Client: Which surface of the target does the binder cover?

Consultant: A mostly helical face of a cyclic nucleotide-binding domain-containing protein from Chloroflexota. The 63-residue minibinder lies across it, mainly through its first two helices. All structures and binding changes here are computed predictions, not experimental observations.

Client: These are my starting sequences.

Target: MAVESIKLRDAEIFKELSDDVLEELARSCTTMELLAGETLFEQNTPGDSLYLLETGQVHIVRQHPDGEQVILATEGPYYVIGELSMLVGQPRTGAVVAVSDCTLIALNRAAFDGVCAQRPELAVAVMGHIGQRLYRMNLEVREHAIGNVAARVATLLVLLSGGKNGPVDAHIRVSRIARATATDADVVERLLQDWVKEGYITFEARRMTINQIETLRDIAG

Binder: MKKKFSKEEKEQLKFIAEKFRELAERVMKNNPDIDPDKLIENAFQAIGFSPEEVEEIMKELKK

Predicted complex (target, then binder):
Amino acid sequence: MAVESIKLRDAEIFKELSDDVLEELARSCTTMELLAGETLFEQNTPGDSLYLLETGQVHIVRQHPDGEQVILATEGPYYVIGELSMLVGQPRTGAVVAVSDCTLIALNRAAFDGVCAQRPELAVAVMGHIGQRLYRMNLEVREHAIGNVAARVATLLVLLSGGKNGPVDAHIRVSRIARATATDADVVERLLQDWVKEGYITFEARRMTINQIETLRDIAG
Amino acid sequence: MKKKFSKEEKEQLKFIAEKFRELAERVMKNNPDIDPDKLIENAFQAIGFSPEEVEEIMKELKK
């Protein structure tokens, strides 16, 4: 039941805090167990707690728009789960499912806020850490995934069109493109909207027409 | 080096800064002597922006 403050230091988000802040934080944490196969939380749900994985492993799972699920990652001890929902109110970006029996340390928003009221240095440390994570993740995704994604999606569309301007199979959906290119559906959707805006394609009522096949070939490389 | 933030970068930075403000205001509500803007500035410095870049980001947020 009692959470040892030394275990909190193993989490990257807390590792730089003083011992007395960690001790106060640990007194506000609880422990819980998750059996293999159980779901900690579902994608797109609200949440007010973060969890530190103490023992065991979990899958991070995302459901694509066509209903298929993809395991994005398998994470082990000292991984911090769900901090963005607890800290900044984002809906859960994926589901978390136990691969093995797990023990977790839980910290809810009210407990975190209570420690911050007494120890404002907790808020300072956490904001710096979260800022680095949010910025680095967005920058890497934009620079690497859009470039690679654009080439992969263009290659797919050139293949599906037979390398010519004209209609593509009416059953092509964003989720199928995302799965075929190993890319998040949100990223694919934004890319396709940009290409509609530029006039490279038309995409209405689930019908896609290639208007500038040579431009897509150039993007595909 | 002489380039300003692009339109897309400004929108990304505005989104991040709005989340920083929400967090700062929530966690500092019982600490009225701590300026939320200072916490936001510190977070952008922790990302790696120079003081000059942080000043520009903060000006965009006040519009």

The first variant has binder mutations E9D and I16R. Glu9 has no lasting contact, while Ile16 rests against target Tyr135. How does it fare?

Consultant: It underperforms the starting design in silico, with no reliable placement on the target. A charged arginine may suit that aromatic ring less than isoleucine does, but the mutations aren't separated.

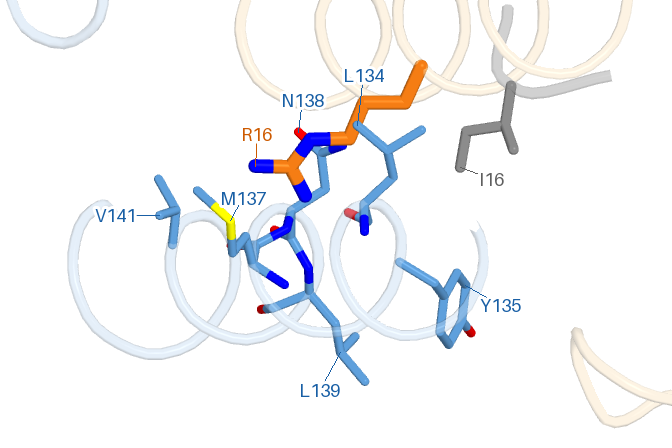
I16R near target Leu134, Tyr135 and Asn138, with the old side chain gray, the new one orange and target residues blue. Here and below, any dashes link polar atoms that lie close in one sampled model; some don't hold up in repeat predictions, and the text doesn't count them.

Client: What about K3G with I47M? Lys3 has no regular partner, and Ile47, in helix 2, touches target Gly131, Gln132 and Tyr135.

Consultant: The pair is computed to be favorable and becomes the running best. Met47 lies over target Gly128, Gly131 and Gln132, with a backbone hydrogen bond to Gln132, and binder Glu9 gains a hydrogen bond to target Tyr135. Flexible methionine may fit the shallow surface the glycines leave, though Gly3 could contribute without making contact.

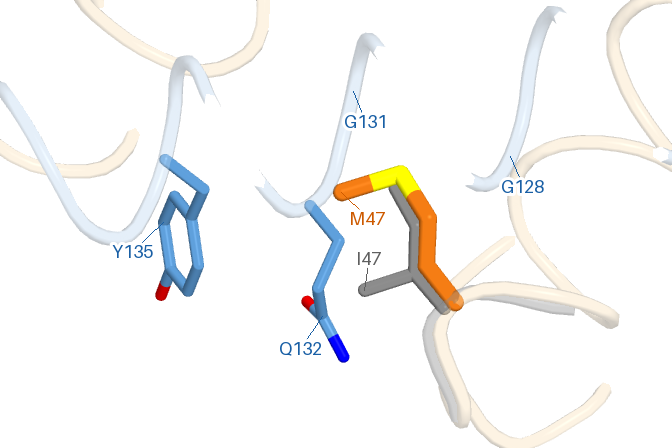
I47M beside target Gly128, Gly131, Gln132 and Tyr135.

Client: Then I40R and M47N? Ile40 only grazes target Met127, and Met47 covers that glycine patch.

Consultant: This variant is far inferior by the score, and no convincing complex emerges. Short, polar asparagine probably covers the patch poorly, and arginine may disturb the binder's own packing.

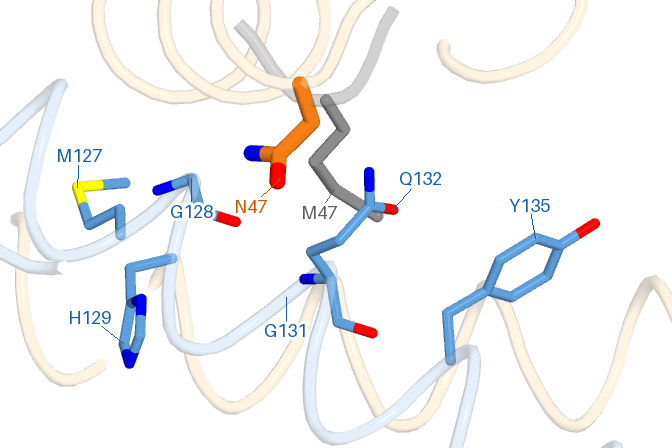
M47N near target Gly128, Gly131 and Gln132.

Client: And K4L alone? Lys4 sits in the binder's opening loop, without a consistent target contact.

Consultant: It outperforms the running best in silico and replaces it. Leu4 has no consistent contact here either, so the interface doesn't explain the gain.

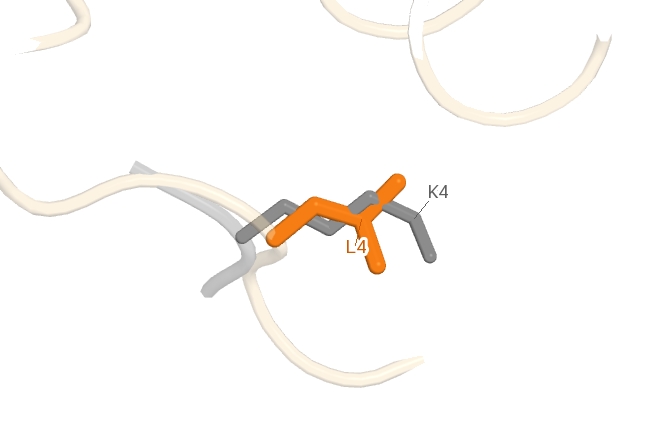
K4L, with no target residue close enough to be drawn.

Client: What does F49Y do? Phe49, in the loop after helix 2, leans on target Tyr135.

Consultant: It is computed to be unfavorable. Tyr49 meets target Arg179 instead of Tyr135. The added hydroxyl may draw the ring away from a better aromatic pairing.

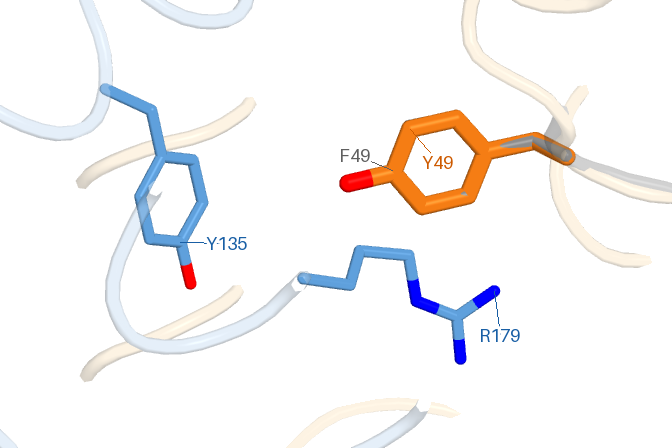
F49Y with target Tyr135 and Arg179.

Client: How about E9K with A43D? Glu9 has only light contact with target Tyr135, and Ala43 sits against target Met127.

Consultant: The variant underperforms badly in silico and has no dependable pose. Burying aspartate against methionine is probably costly, although the charge reversal at binder position 9 could also matter.

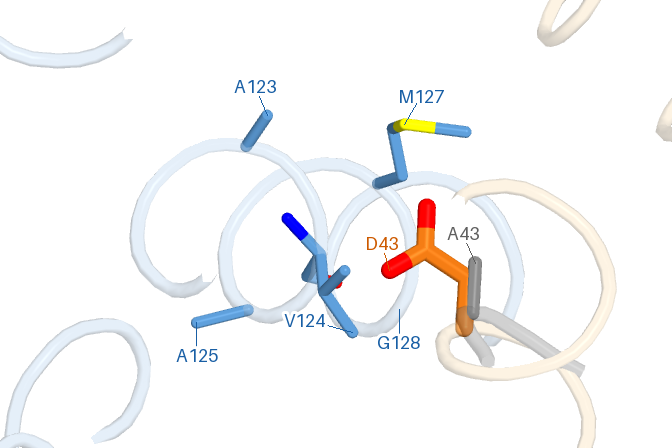
A43D near target Val124, Met127 and Gly128.

Client: Suppose E9D comes with L13M. Glu9 brushes target Tyr135, and Leu13 presses against it.

Consultant: That is inferior by the score. Asp9 forms a salt bridge with target Arg142 and Met13 keeps the Tyr135 contact, so the contacts leave the loss unexplained. A new salt bridge doesn't guarantee a better prediction.

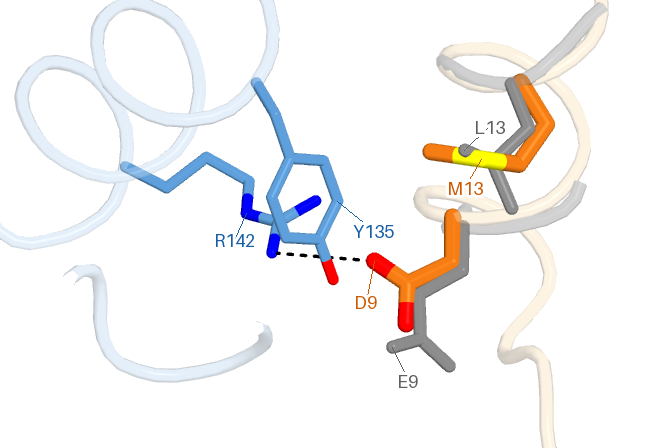
E9D and L13M with target Tyr135 and Arg142.

Client: What of F15W and F20L? Phe15 skims target Leu134, while Phe20 covers target Met127 and Gly131.

Consultant: They come out about level in silico, so the running best stays. The binder repositions, with Trp15 reaching target Gln90, Leu134, Met137 and Asn138, and Leu20 touching Met127, Ile130 and Gly131. Binder Met47 loses target Gly128, so gains and losses may cancel.

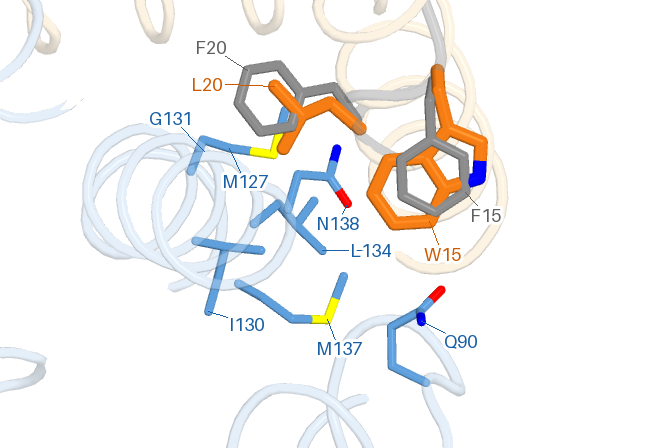
F15W and F20L among target Gln90, Met127, Ile130, Gly131, Leu134, Met137 and Asn138.

Client: And Q12E with A43L? Gln12 touches target Tyr135 and hydrogen-bonds to its backbone, and Ala43 faces target Met127.

Consultant: These are computed to be strongly unfavorable, with no trustworthy binding mode. Glutamate cannot donate a hydrogen bond as glutamine can. Leucine is nonpolar, so if it is responsible, size is the likely problem.

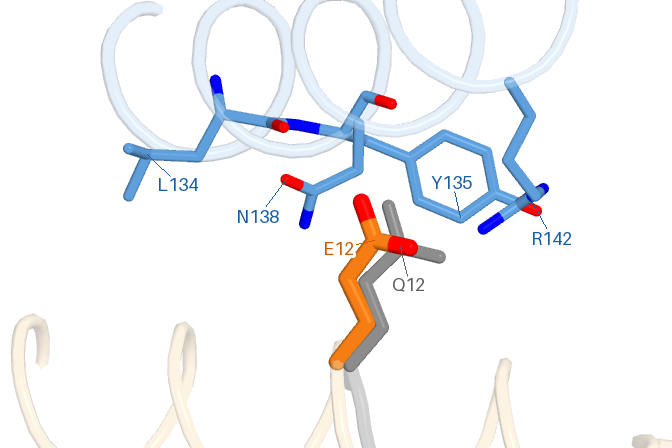
Q12E near target Tyr135, Asn138 and Arg142.

Client: Take F20M and L23Q, in helix 1. Phe20 contacts target Met127 and Gly131, and Leu23 contacts target Leu87 and Met127.

Consultant: The result is far inferior by the score. The binder moves, Met20 retains only Met127, and binder Gln12 loses its packing against target Tyr135. Gln23 keeps leucine's partners, but its polar amide probably suits those greasy side chains poorly.

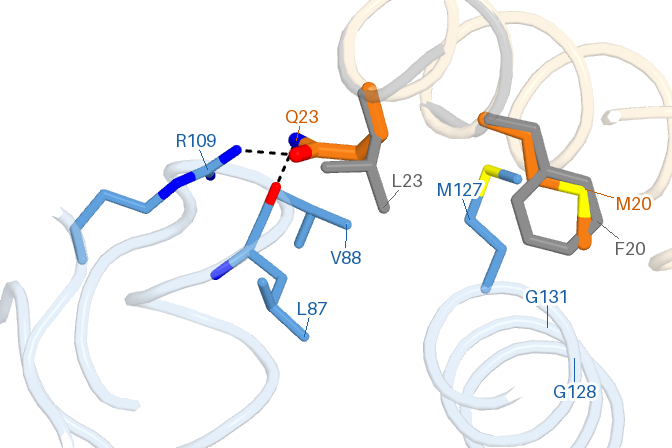
F20M and L23Q near target Leu87, Val88, Met127 and Gly131.

Client: What happens with Q12V and M28H? Gln12 has that hydrogen bond to target Tyr135, and Met28 now has no stable target contact.

Consultant: This variant outperforms the running best in silico, and both mutations carry forward. In an adjusted pose, Val12 nestles against target Tyr135, Asn138 and Leu139, while His28 stays off the interface. Nonpolar packing may outweigh the lost hydrogen bond, though valine isn't tested alone.

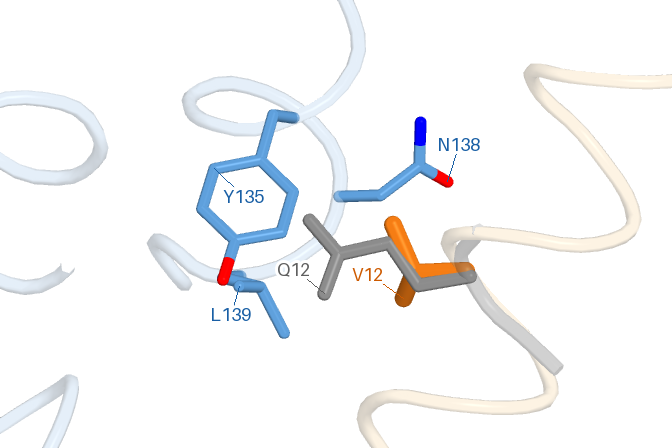
Q12V against target Tyr135, Asn138 and Leu139.

Client: Then F15Y and K19Q? Phe15 now touches target Asn138, and Lys19 lies along target Val88 and Leu134.

Consultant: The pair is computed to be roughly neutral and isn't kept. Both new residues hydrogen-bond to target Gln90. Tyr15 trades Asn138 for Leu134, and Gln19 retains lysine's contacts. The new bonds may merely replace bonds to water.

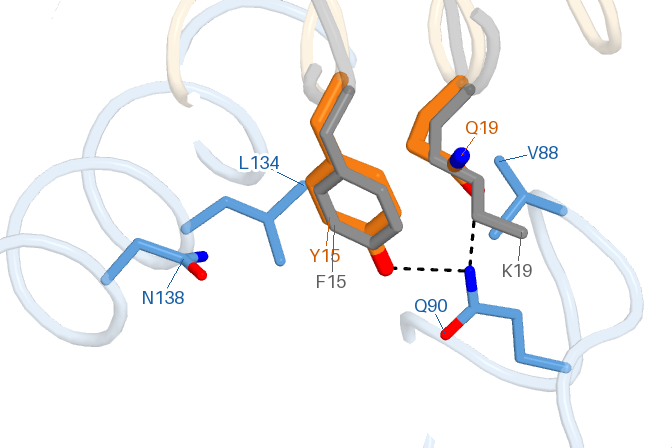
F15Y and K19Q with target Val88, Gln90, Leu134 and Asn138.

Client: How do L39M and F49V compare? Leu39 lightly touches target Pro120, Val124 and Met127, and Phe49 meets target Tyr135.

Consultant: They underperform by a wide margin in silico. Met39 settles against Val124, but Val49 makes no lasting contact, and the displaced binder loses Glu9's hydrogen bond to Tyr135. Valine is plausibly too short to replace the ring.

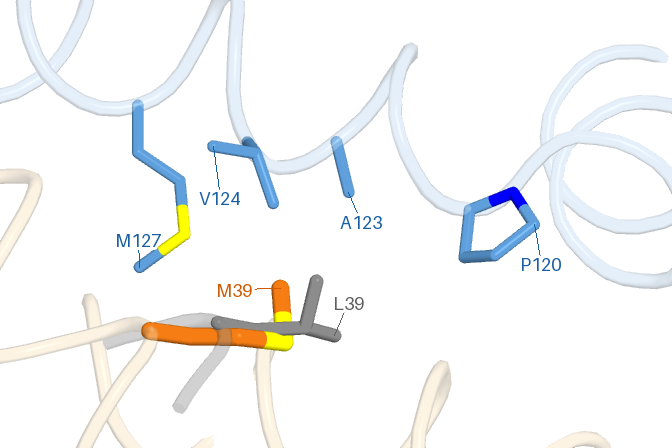
L39M near target Pro120, Ala123, Val124 and Met127.

Client: And M1F with A43K? Met1 has no settled contact, and Ala43 abuts target Met127.

Consultant: This is much inferior by the score, and the binder cannot be placed with confidence. As with aspartate and leucine, crowding at binder position 43 seems likely, although each of those changes comes with another mutation.

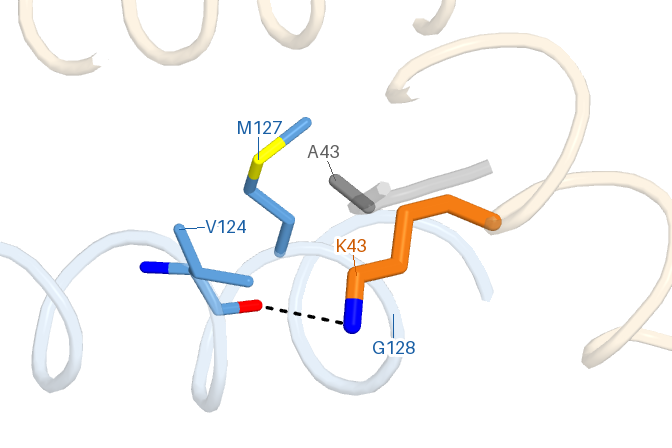
A43K near target Val124, Met127 and Gly128.

Client: What about L13P with F20L? Leu13 rests on target Tyr135, and Phe20 on target Met127 and Gly131.

Consultant: The combination is computed to be highly unfavorable. The binder shifts, Pro13 loses Tyr135, and Leu20 touches Met127 and Ile130. Since F20L also appears in a neutral variant, suspicion falls on proline, which lacks the backbone amide hydrogen that helix 1 needs.

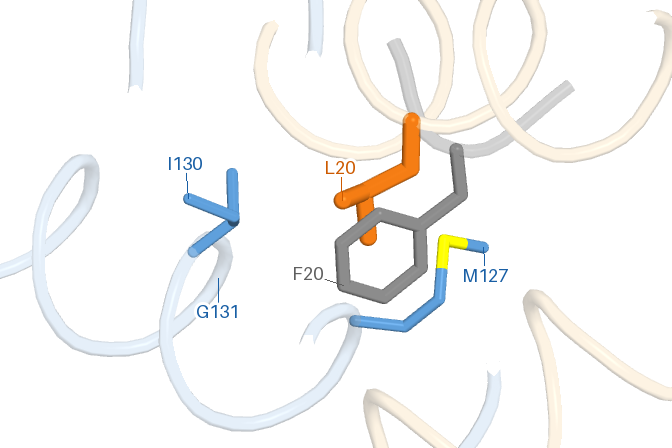
F20L with target Met127, Ile130 and Gly131.

Client: Consider R26T and F49L. Arg26 forms a salt bridge with target Asp113 and a hydrogen bond to target Leu87's backbone, while lying against the like-charged target Arg109. Phe49 touches target Tyr135.

Consultant: The variant underperforms severely in silico. Neither Thr26 nor Leu49 holds a target contact. Relieving the repulsion apparently cannot make up for losing both arginine's polar links and the aromatic pairing.

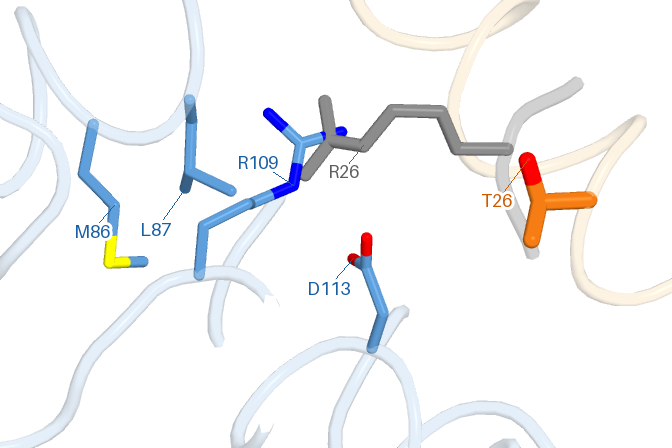
R26T near target Met86, Leu87, Arg109 and Asp113.

Client: And L23I with A43G? Leu23 contacts target Leu87, Phe112 and Met127, and Ala43 also meets Met127.

Consultant: This variant is superior by the score and becomes the running best. Ile23 exchanges Phe112 for target Val88, while Gly43 just grazes target Val124, Met127 and Gly128. Binder Ile16, Ala46 and Gly48 gain contacts with target Gly131, Val124 and Arg179, respectively. Removing a methyl group may let helix 2 settle closer, but the credit can't be divided.

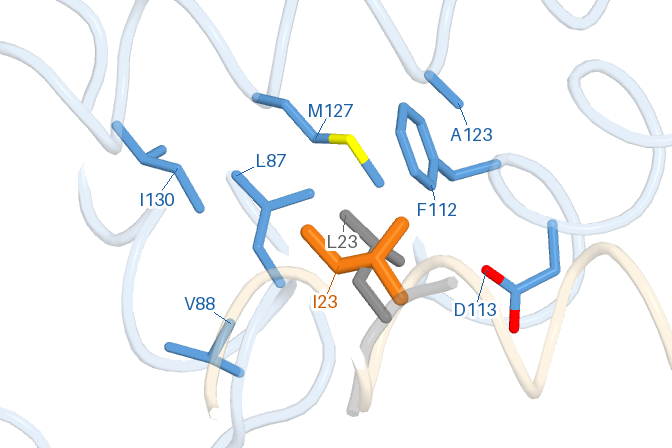
L23I among target Leu87, Val88, Phe112 and Met127.

Client: Which design is best overall?

Consultant: That last one, which carries K3G, K4L, Q12V, L23I, M28H, A43G and I47M. It far outperforms the starting design in silico, and its interface is predicted with confidence.

Final binder: MKGLFSKEEKEVLKFIAEKFREIAERVHKNNPDIDPDKLIENGFQAMGFSPEEVEEIMKELKK

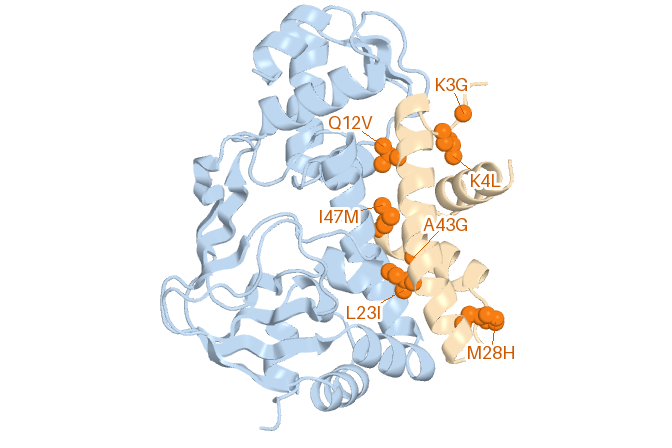
The whole final complex, with the target pale blue, the binder pale orange and side chains that differ from the start as orange spheres.

Client: So what does this target want from a binder?

Consultant: The predictions favor nonpolar coverage of the target helix running from Val124 to Leu139. Binder Val12, Leu13, Ile16 and Phe49 surround target Tyr135, and phenylalanine looks best among the residues tried at position 49. Binder Phe20 and Met47 cover the surface around target Gly131, while Ile23 meets target Leu87, Val88 and Met127. Binder position 43 appears to need a tiny residue, alanine or glycine.

Polar links border this core. Binder Arg26 pairs with target Asp113, and in the final model binder Glu9 pairs with target Arg176 and binder Glu52 with target Arg173 and Arg206. Binder Leu4 also reaches target His171 there.

Most mutations come in pairs, so individual preferences remain inferences. Still, the predictions argue against bulk or charge at binder position 43, polar side chains at 23 and 47, proline in helix 1, and giving up Arg26 or Phe49.